Biochemist: The target is a dinitrogenase iron-molybdenum cofactor biosynthesis domain-containing protein from Bacillota.

Target sequence: MKIALPHEYGHINQHFGRSREFIIVELTEGEIVGKKIVSSEQLQHNHEGLAGLLTDEQVDVVIVGGIGARALEPLKNMGLTVVSGVNGKIEEAVYKYVQGQLPTNSEVCCHHHGEHHGDGCSH

Starting design, a 91-residue minibinder: SPVIELFIKKLKNLGNVLNLEFISEEEGIVRVRRKSGKIVDVPAVIKRERRKSDGRPYYPIYFLIDGNLVDFYLYEDNVDKVISAVERELQ

Here is the predicted structure of the unmutated complex.
């Protein structure tokens, strides 16, 4: 199983579409066996391109902080599972997901229309 | 290390690995045929570490593939799982 997260210095970048890189974590039988960092600098604000990057890396799940409807739609159209509203360290979020301690579905953040710098939902 | 030795042996036998050379089971170059057909030399480093949570020995492996650092975490009981993951990333 491969899980992708927008990445910033070992933590989840809270702004999916502005992230400069993604970390792709591979798990086998619930344990992390590998990690890969891929650049998304040339794909900022290119929602279809970001979804394509993750699909090309054979990602199954995307874990994010905030994500808007326009970014979410291409991911779901490509069959990716998206989990939103998550913060903190990469490995902690990954293990919480595999243990069933994160939501299984995502909701569009209520602050997306006014956000410019990756702030999460206020709710 | 018998774990690193087994890993290098299995790595050498992968269908997309044309050749490899390691110095002291620590530093090496793996010559691979990528999915594109291109032949590249992939630098590799193998370390000896202990897991912080319980002190269990493991062997982080770092490949430099197309300018990207790709990490793997080898234990005595996951060699085949790691080899499968490495094969996919080397294609």
């Amino acid at each position: 199983m491969k899980i992708a997260l927008p990445h910033e210095y070992g933590h989840i970048n809270q702004h999916f579409g502005r992230s400069r890189e993604f970390i792709i974590v591979e798990l086998t039988e619930g344990e992390i066996v590998g990690k890969k960092i891929v650049s998304s600098e040339q794909l900022q604000h290119n929602h279809e391109g970001l979804a394509g990057l993750l699909t090309d890396e054979q990602v199954d799940v995307v874990i994010v902080g905030g994500i808007g409807a326009r970014a979410l739609e291409p991911l779901k159209n490509m069959g990716l599972t998206v989990v939103s509203g998550v913060n903190g360290k990469i490995e902690e979020a990954v293990y919480k997901y595999v243990q069933g301690q994160l939501p299984t579905n995502s909701e569009v953040c209520c602050h997306h229309h006014g956000e410019h710098h990756g702030d999460g939902c206020s709710h | 290390s018998p774990v690193i030795e087994l890993f290098i042996k299995k790595l050498k036998n992968l269908g997309n690995v044309l050749n490899l050379e390691f110095i002291s089971e620590e530093e090496g170059i793996v010559r691979v045929r990528r999915k594109s057909g291109k032949i590249v030399d992939v630098p590799a480093v193998i370390k000896r570490e202990r897991r912080k949570s319980d002190g269990r020995p493991y062997y982080p492996i770092y490949f430099l593939i197309d300018g990207n650092l790709v990490d793997f975490y080898l234990y005595e009981d996951n060699v085949d799982k790691v080899i499968s993951a490495v094969e996919r990333e080397l294609q």

How does it sit on the target?

Structural biologist: Every structure and outcome here is computed rather than measured. Binder strand 6 pairs with a target strand, D71 and Y73 making backbone hydrogen bonds to target K35 and V33 respectively, while V70 rests on target K36. Binder helix 2 adds salt bridges: K81 to target E29, R88 to target E26, and E89 to target K2 and K36.

Biochemist: With that as the running best, give me a call on the binder mutation Y73->M: keep, cut, or indifferent?

Structural biologist: Cut; predicted binding worsens. The tyrosine lies across target I32, V33, G34 and K35. Methionine keeps the backbone hydrogen bond but packs only against target I32, and a new salt bridge from binder R56 to target E31 does not compensate. A broad ring seems to cover this strand better than a thin, flexible chain.

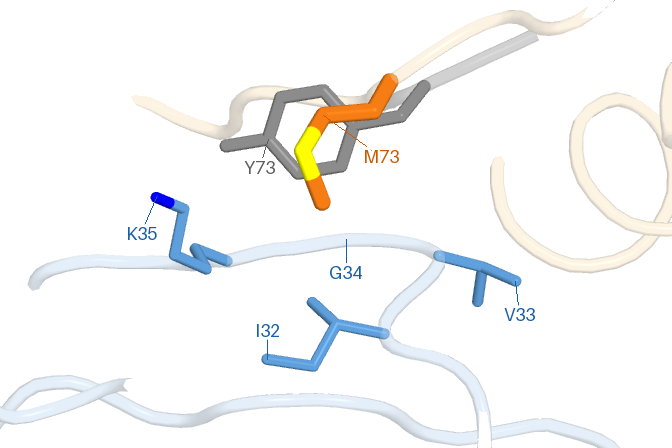
Y73->M beside target I32, V33, G34 and K35, with the old side chain gray, the new one orange and target residues blue. The close-ups each come from a single predicted structure, whose polar contacts are dashed; the discussion ignores those that don't recur across predictions.

Biochemist: Up, down, or flat: how does L69->A affect binding?

Structural biologist: Down, in the prediction. This strand 6 leucine only grazes target K35, K36 and I37. With alanine, a backbone hydrogen bond to target I37 appears, and binder R56 pairs with target E31. Those gains don't explain the decline; perhaps leucine supports the binder's own fold.

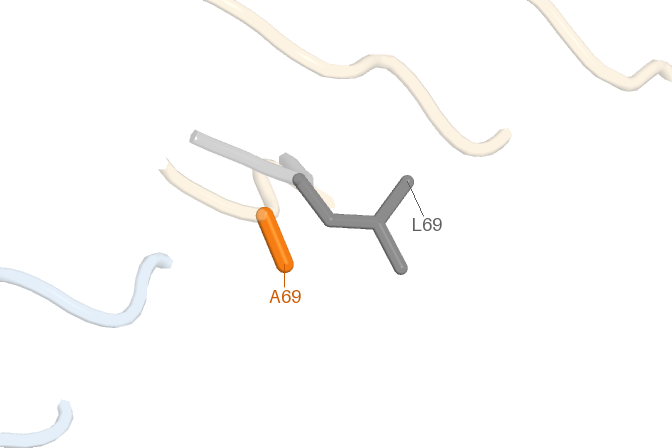
L69->A, with no target residue near enough to draw.

Biochemist: Predict the consequence of V70->L with A85->L for target engagement.

Structural biologist: Weaker engagement is expected. Position 70 still rests on target K36, and leucine 85 in helix 2 presses against target E26, which alanine hardly reaches. Strand 6 gains contacts, but binder E89 loses its salt bridge to target K2. Added bulk may shift the helix, though neither mutation can be blamed alone.

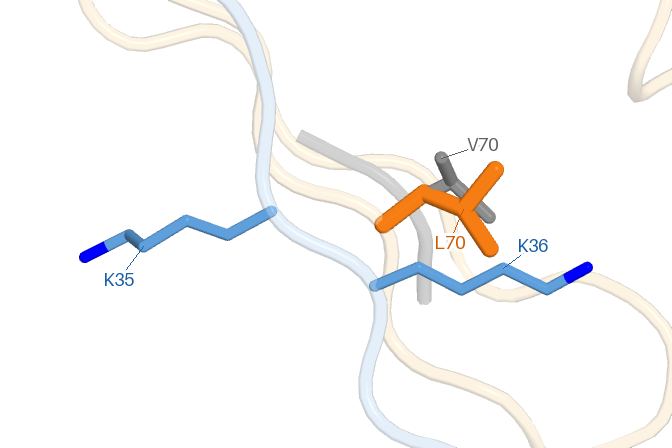
V70->L beside target K35 and K36.

Biochemist: Should the A85->E variant bind worse than the running best?

Structural biologist: Yes, it is predicted to be far worse, with no reliable placement on the target. There are no new contacts to read, but a larger, negative side chain beside target E26 plausibly brings both crowding and repulsion.

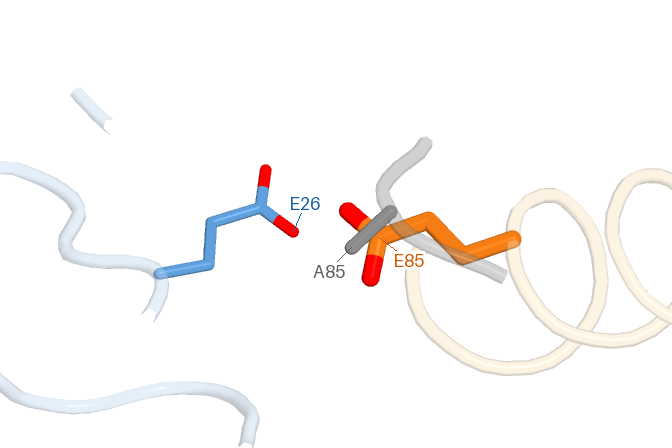
A85->E beside target E26.

Biochemist: Does binding get worse or better with N68->E?

Structural biologist: Worse, by the prediction. The asparagine, in strand 6, brushes target K36 and I37. Glutamate lies against target K36 and forms a salt bridge with it, but also approaches target E57. That repulsion may outweigh the new pairing.

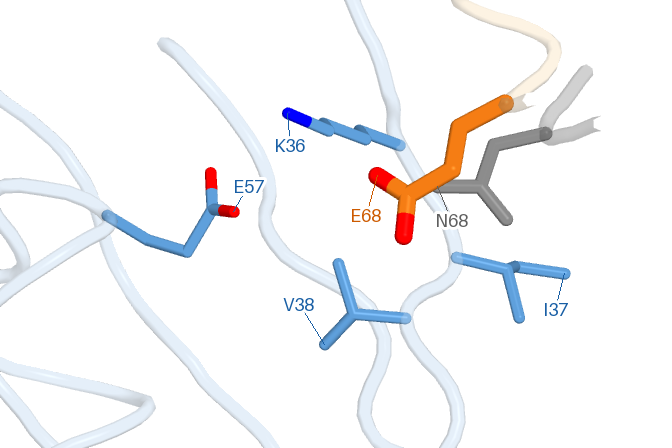
N68->E among target K36, I37, V38 and E57.

Biochemist: Keep, cut, or indifferent on D71->E with E89->R?

Structural biologist: Cut; computed binding worsens greatly, and no dependable complex emerges. Arginine puts a positive charge where E89 pairs with target K2 and K36, a plausible cause, although this variant alone cannot separate that from the longer acid at position 71.

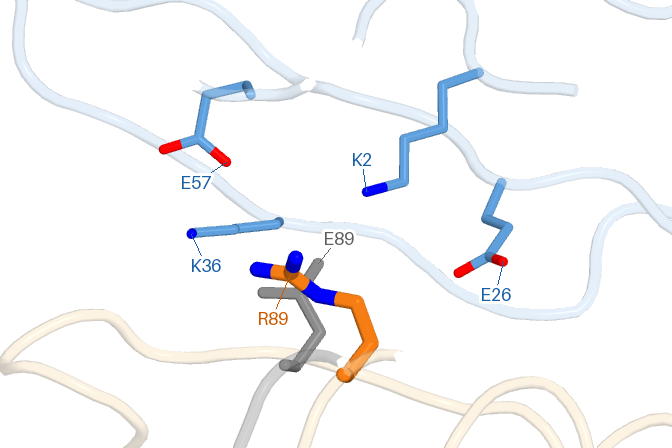
E89->R among target K2, E26, K36 and E57.

Biochemist: Is binding up, down, or flat with D71->G and K81->G?

Structural biologist: Far down in the prediction, with the binder's position left uncertain. Glycine removes the lysine that lies against target T28 and pairs with target E29. It also loosens strands and helices, so the backbone pairing of position 71 with target K35 may suffer too.

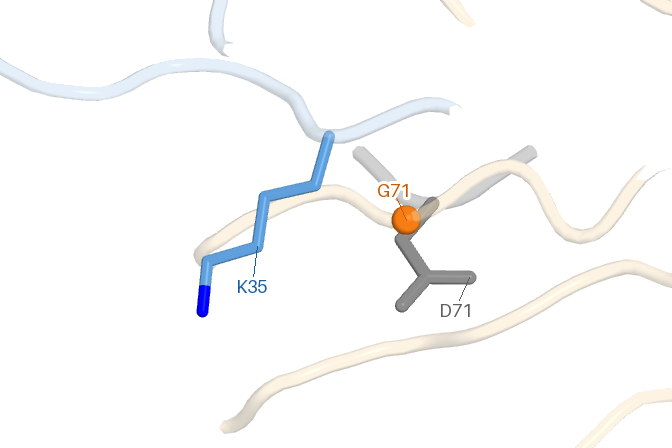
D71->G beside target K35.

Biochemist: What do you predict for engagement with D54->R?

Structural biologist: Stronger predicted engagement, making this the running best. The aspartate sits in a loop without lasting target contact, whereas arginine reaches Y95 on a target helix. Its long chain and flat guanidinium group probably suit that aromatic ring. Elsewhere, binder R56 pairs with target E31, and target K35 gains packing from binder D71 and a hydrogen bond from binder Y73.

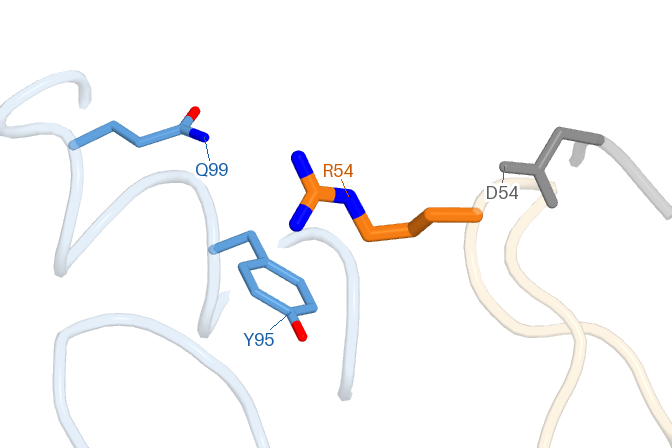
D54->R near target Y95 and Q99, with the old binder laid onto the new pose.

Biochemist: With R54 carried forward, should N68->M plus E89->W bind worse?

Structural biologist: Yes, modelled binding is worse. Methionine extends the contact at target K36 to V38. Tryptophan lies against target K2 and K36 and hydrogen-bonds to target E26, but the glutamate's salt bridges are gone, as is binder Y73's packing on target V33. Extra surface may be a poor trade for charge pairing, though either mutation could be responsible.

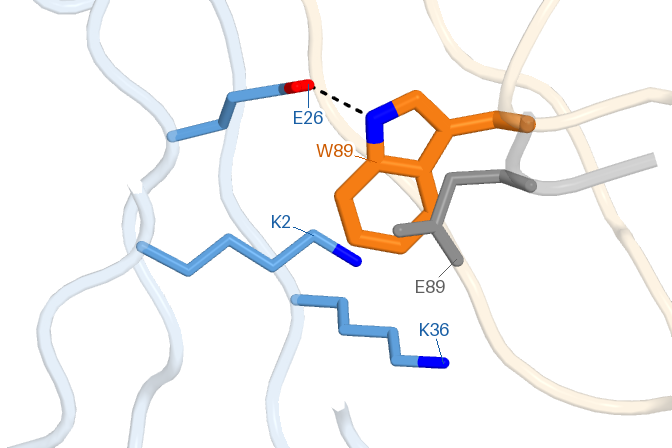
E89->W beside target K2, E26 and K36.

Biochemist: Is A85->K worse or better for binding?

Structural biologist: Worse is the prediction. Unlike alanine, lysine forms a salt bridge with target E26, but binder R88 loses its own bridge there and binder K81 loses its bridge to target E29. Binder N68 also leaves target K36, while binder Y75 gains a hydrogen bond to the backbone of target I32. The lysine seems to disrupt more than it adds.

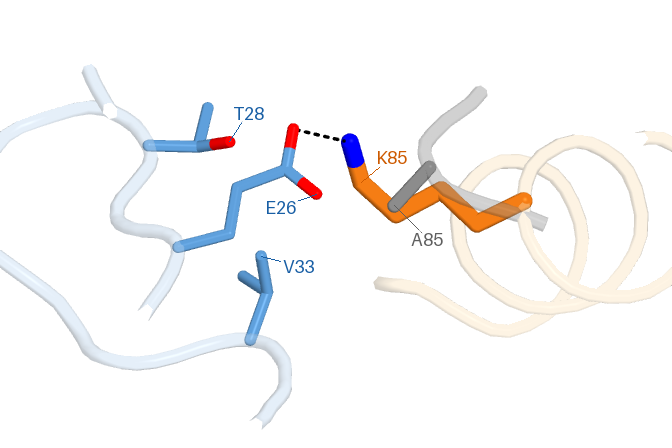
A85->K among target E26, T28 and V33.

Biochemist: Your call on F72->Y with Y75->F: keep, cut, or indifferent?

Structural biologist: Keep; predicted binding improves, and both join the running best. In strand 6, tyrosine 72 settles against target V33 and G34, which phenylalanine only skims. Loop residue 75 loses its hydroxyl and touches target E31 more lightly, and binder E89 is no longer close to the like charge of target E26. Snugger strand packing may help, but the credit belongs to the pair.

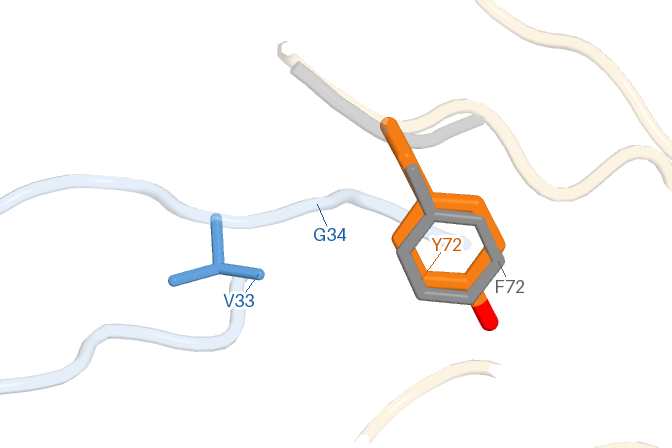
F72->Y beside target V33 and G34.

Biochemist: Up, down, or flat for A85->W?

Structural biologist: Computed binding goes down. Tryptophan makes fuller contact with target V33 than alanine does, but binder Y72 comes off target G34 and binder K81 loses its bridge to target E29. Every larger residue tried here appears in a poorer variant, suggesting that helix 2 has little room at this spot.

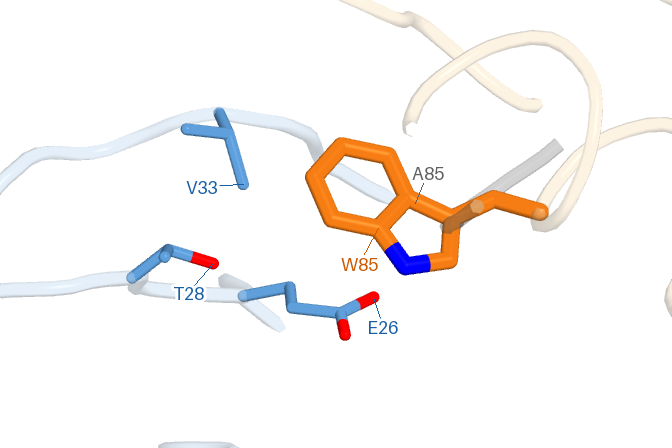
A85->W among target E26, T28 and V33.

Biochemist: Predict the consequence of D71->E on its own.

Structural biologist: Much stronger engagement is expected, and this becomes the running best. Both acids keep the backbone hydrogen bond to target K35, but glutamate adds a salt bridge with that lysine, probably because it reaches one carbon farther. Binder Y72 gives up its packing on target G34. The result points to E89->R as the trouble in the earlier pair, although the surrounding design has changed.

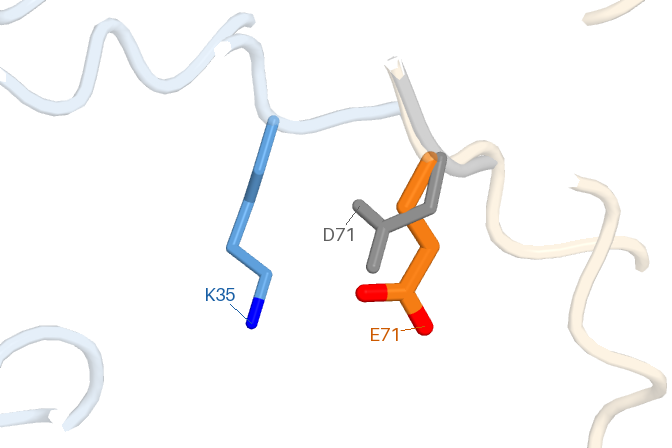
D71->E beside target K35.

Biochemist: Should V79->F with V86->I bind worse than the running best?

Structural biologist: No, it is predicted to bind about the same, and neither mutation is carried forward. These helix 2 positions make no consistent target contact before or after, which probably explains their tolerance.

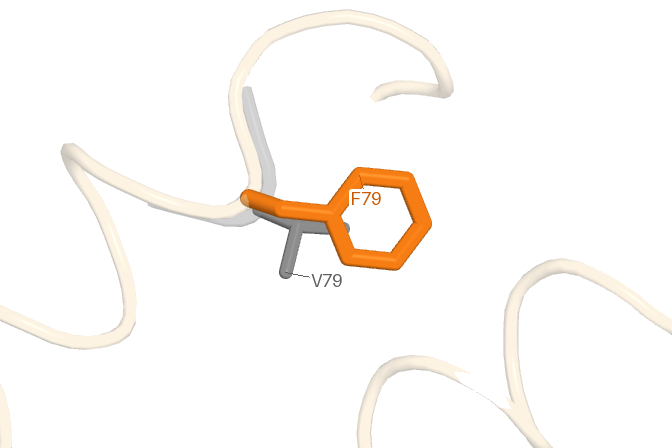
V79->F, with no target residue near enough to draw.

Biochemist: Does N68->Y make binding worse or better?

Structural biologist: Worse, as modelled. Tyrosine keeps the contact with target K36 and adds target V38, and binder E71 packs against target K35. However, the running best's backbone hydrogen bond between binder L69 and target I37 disappears. The bulky ring may pry apart that end of the paired strands.

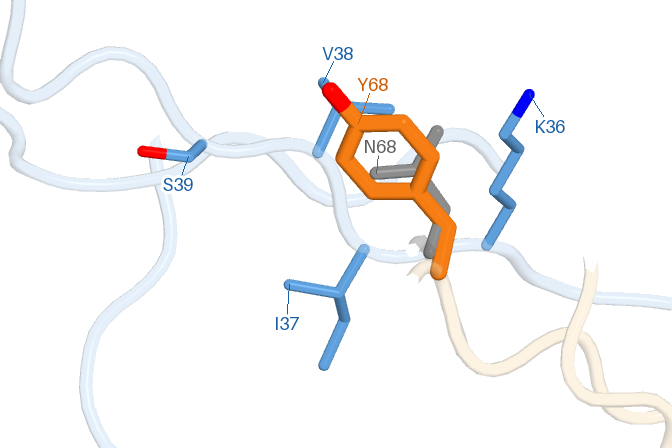
N68->Y beside target K36, I37, V38 and S39.

Biochemist: Keep, cut, or indifferent on R88->L?

Structural biologist: Cut; predicted binding falls sharply. Leucine has neither the charge nor the length for arginine's salt bridge to target E26, and finds no other partner. Binder Y73 replaces Y72 against target V33, and binder R56 leans on target E31, but these adjustments apparently cannot replace the helix's anchor.

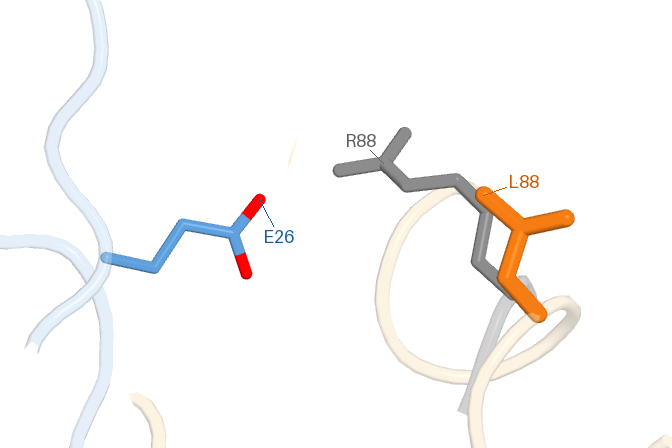
R88->L beside target E26.

Biochemist: Up, down, or flat with R54->K and R88->K together?

Structural biologist: Down, according to the prediction. Lysine 54 still lies against target Y95, but lysine 88 fails to hold target E26. Both charges are preserved, so arginine's reach and forked hydrogen-bonding tip probably matter. The contacts implicate position 88 without isolating it.

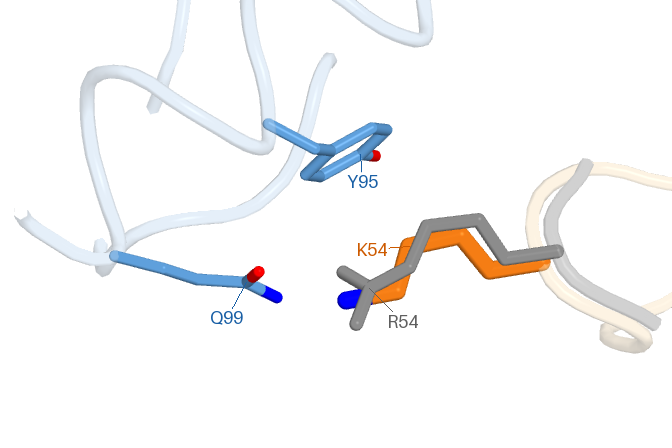
R54->K near target Y95 and Q99.

Biochemist: What should F75->L do to engagement?

Structural biologist: Weaker engagement is predicted. In the running best, the phenylalanine rests on target E31, whereas leucine loses touch. Binder E71 and Y73 gain some packing, but R54 leaves target Y95, R56 loses its bridge to target E31, and L69 loses its hydrogen bond to target I37. The ring may help seat the whole binder.

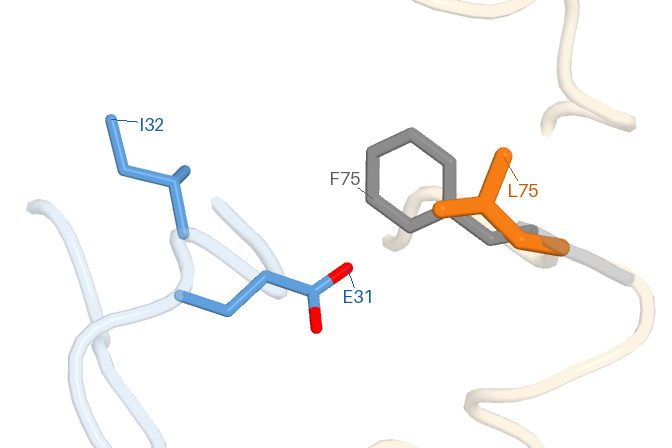
F75->L beside target E31 and I32.

Biochemist: Which design is best overall?

Structural biologist: The one carrying D54->R, D71->E, F72->Y and Y75->F. Its predicted binding is far better than the start's, and its interface is modelled with confidence.

Its sequence: SPVIELFIKKLKNLGNVLNLEFISEEEGIVRVRRKSGKIVDVPAVIKRERRKSRGRPYYPIYFLIDGNLVEYYLFEDNVDKVISAVERELQ

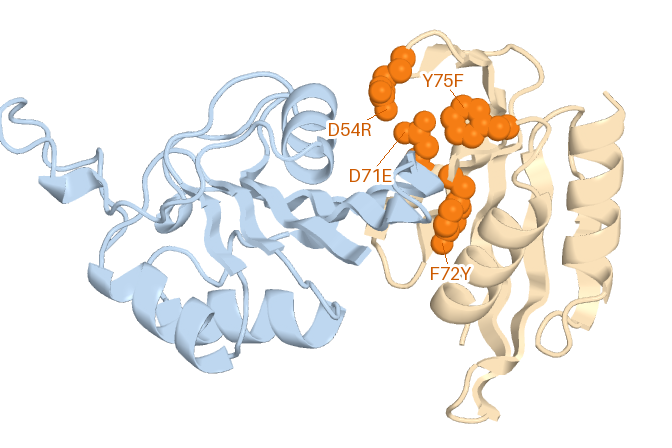
The whole final complex, with the target pale blue, the binder pale orange and side chains that differ from the start as orange spheres.

Biochemist: So what does this target want from a binder?

Structural biologist: The predictions favor a strand that pairs with the backbone of target V33, K35 and I37, here through binder positions 73, 71 and 69. Along it they favor glutamate at 71 to reach target K35, and tyrosine at 73, which in the best design covers target I32 and hydrogen-bonds to target K35 and E91. Tyrosine at 72 and phenylalanine at 75 do well together against target V33 and E31, with leucine retained at 69 and valine at 70.

Around that strand, they favor arginine at 54 against target Y95, and well-placed charges: arginine at 56 for target E31, lysine at 81 for target E29, arginine at 88 for target E26, and glutamate at 89 for target K36.

They disfavor enlarging binder A85 or N68, removing the rings at 73 or 75, and variants that strip or reverse the charges at 81, 88 or 89. On this surface, a new contact seems to be a poor bargain when it displaces an existing salt bridge or backbone hydrogen bond.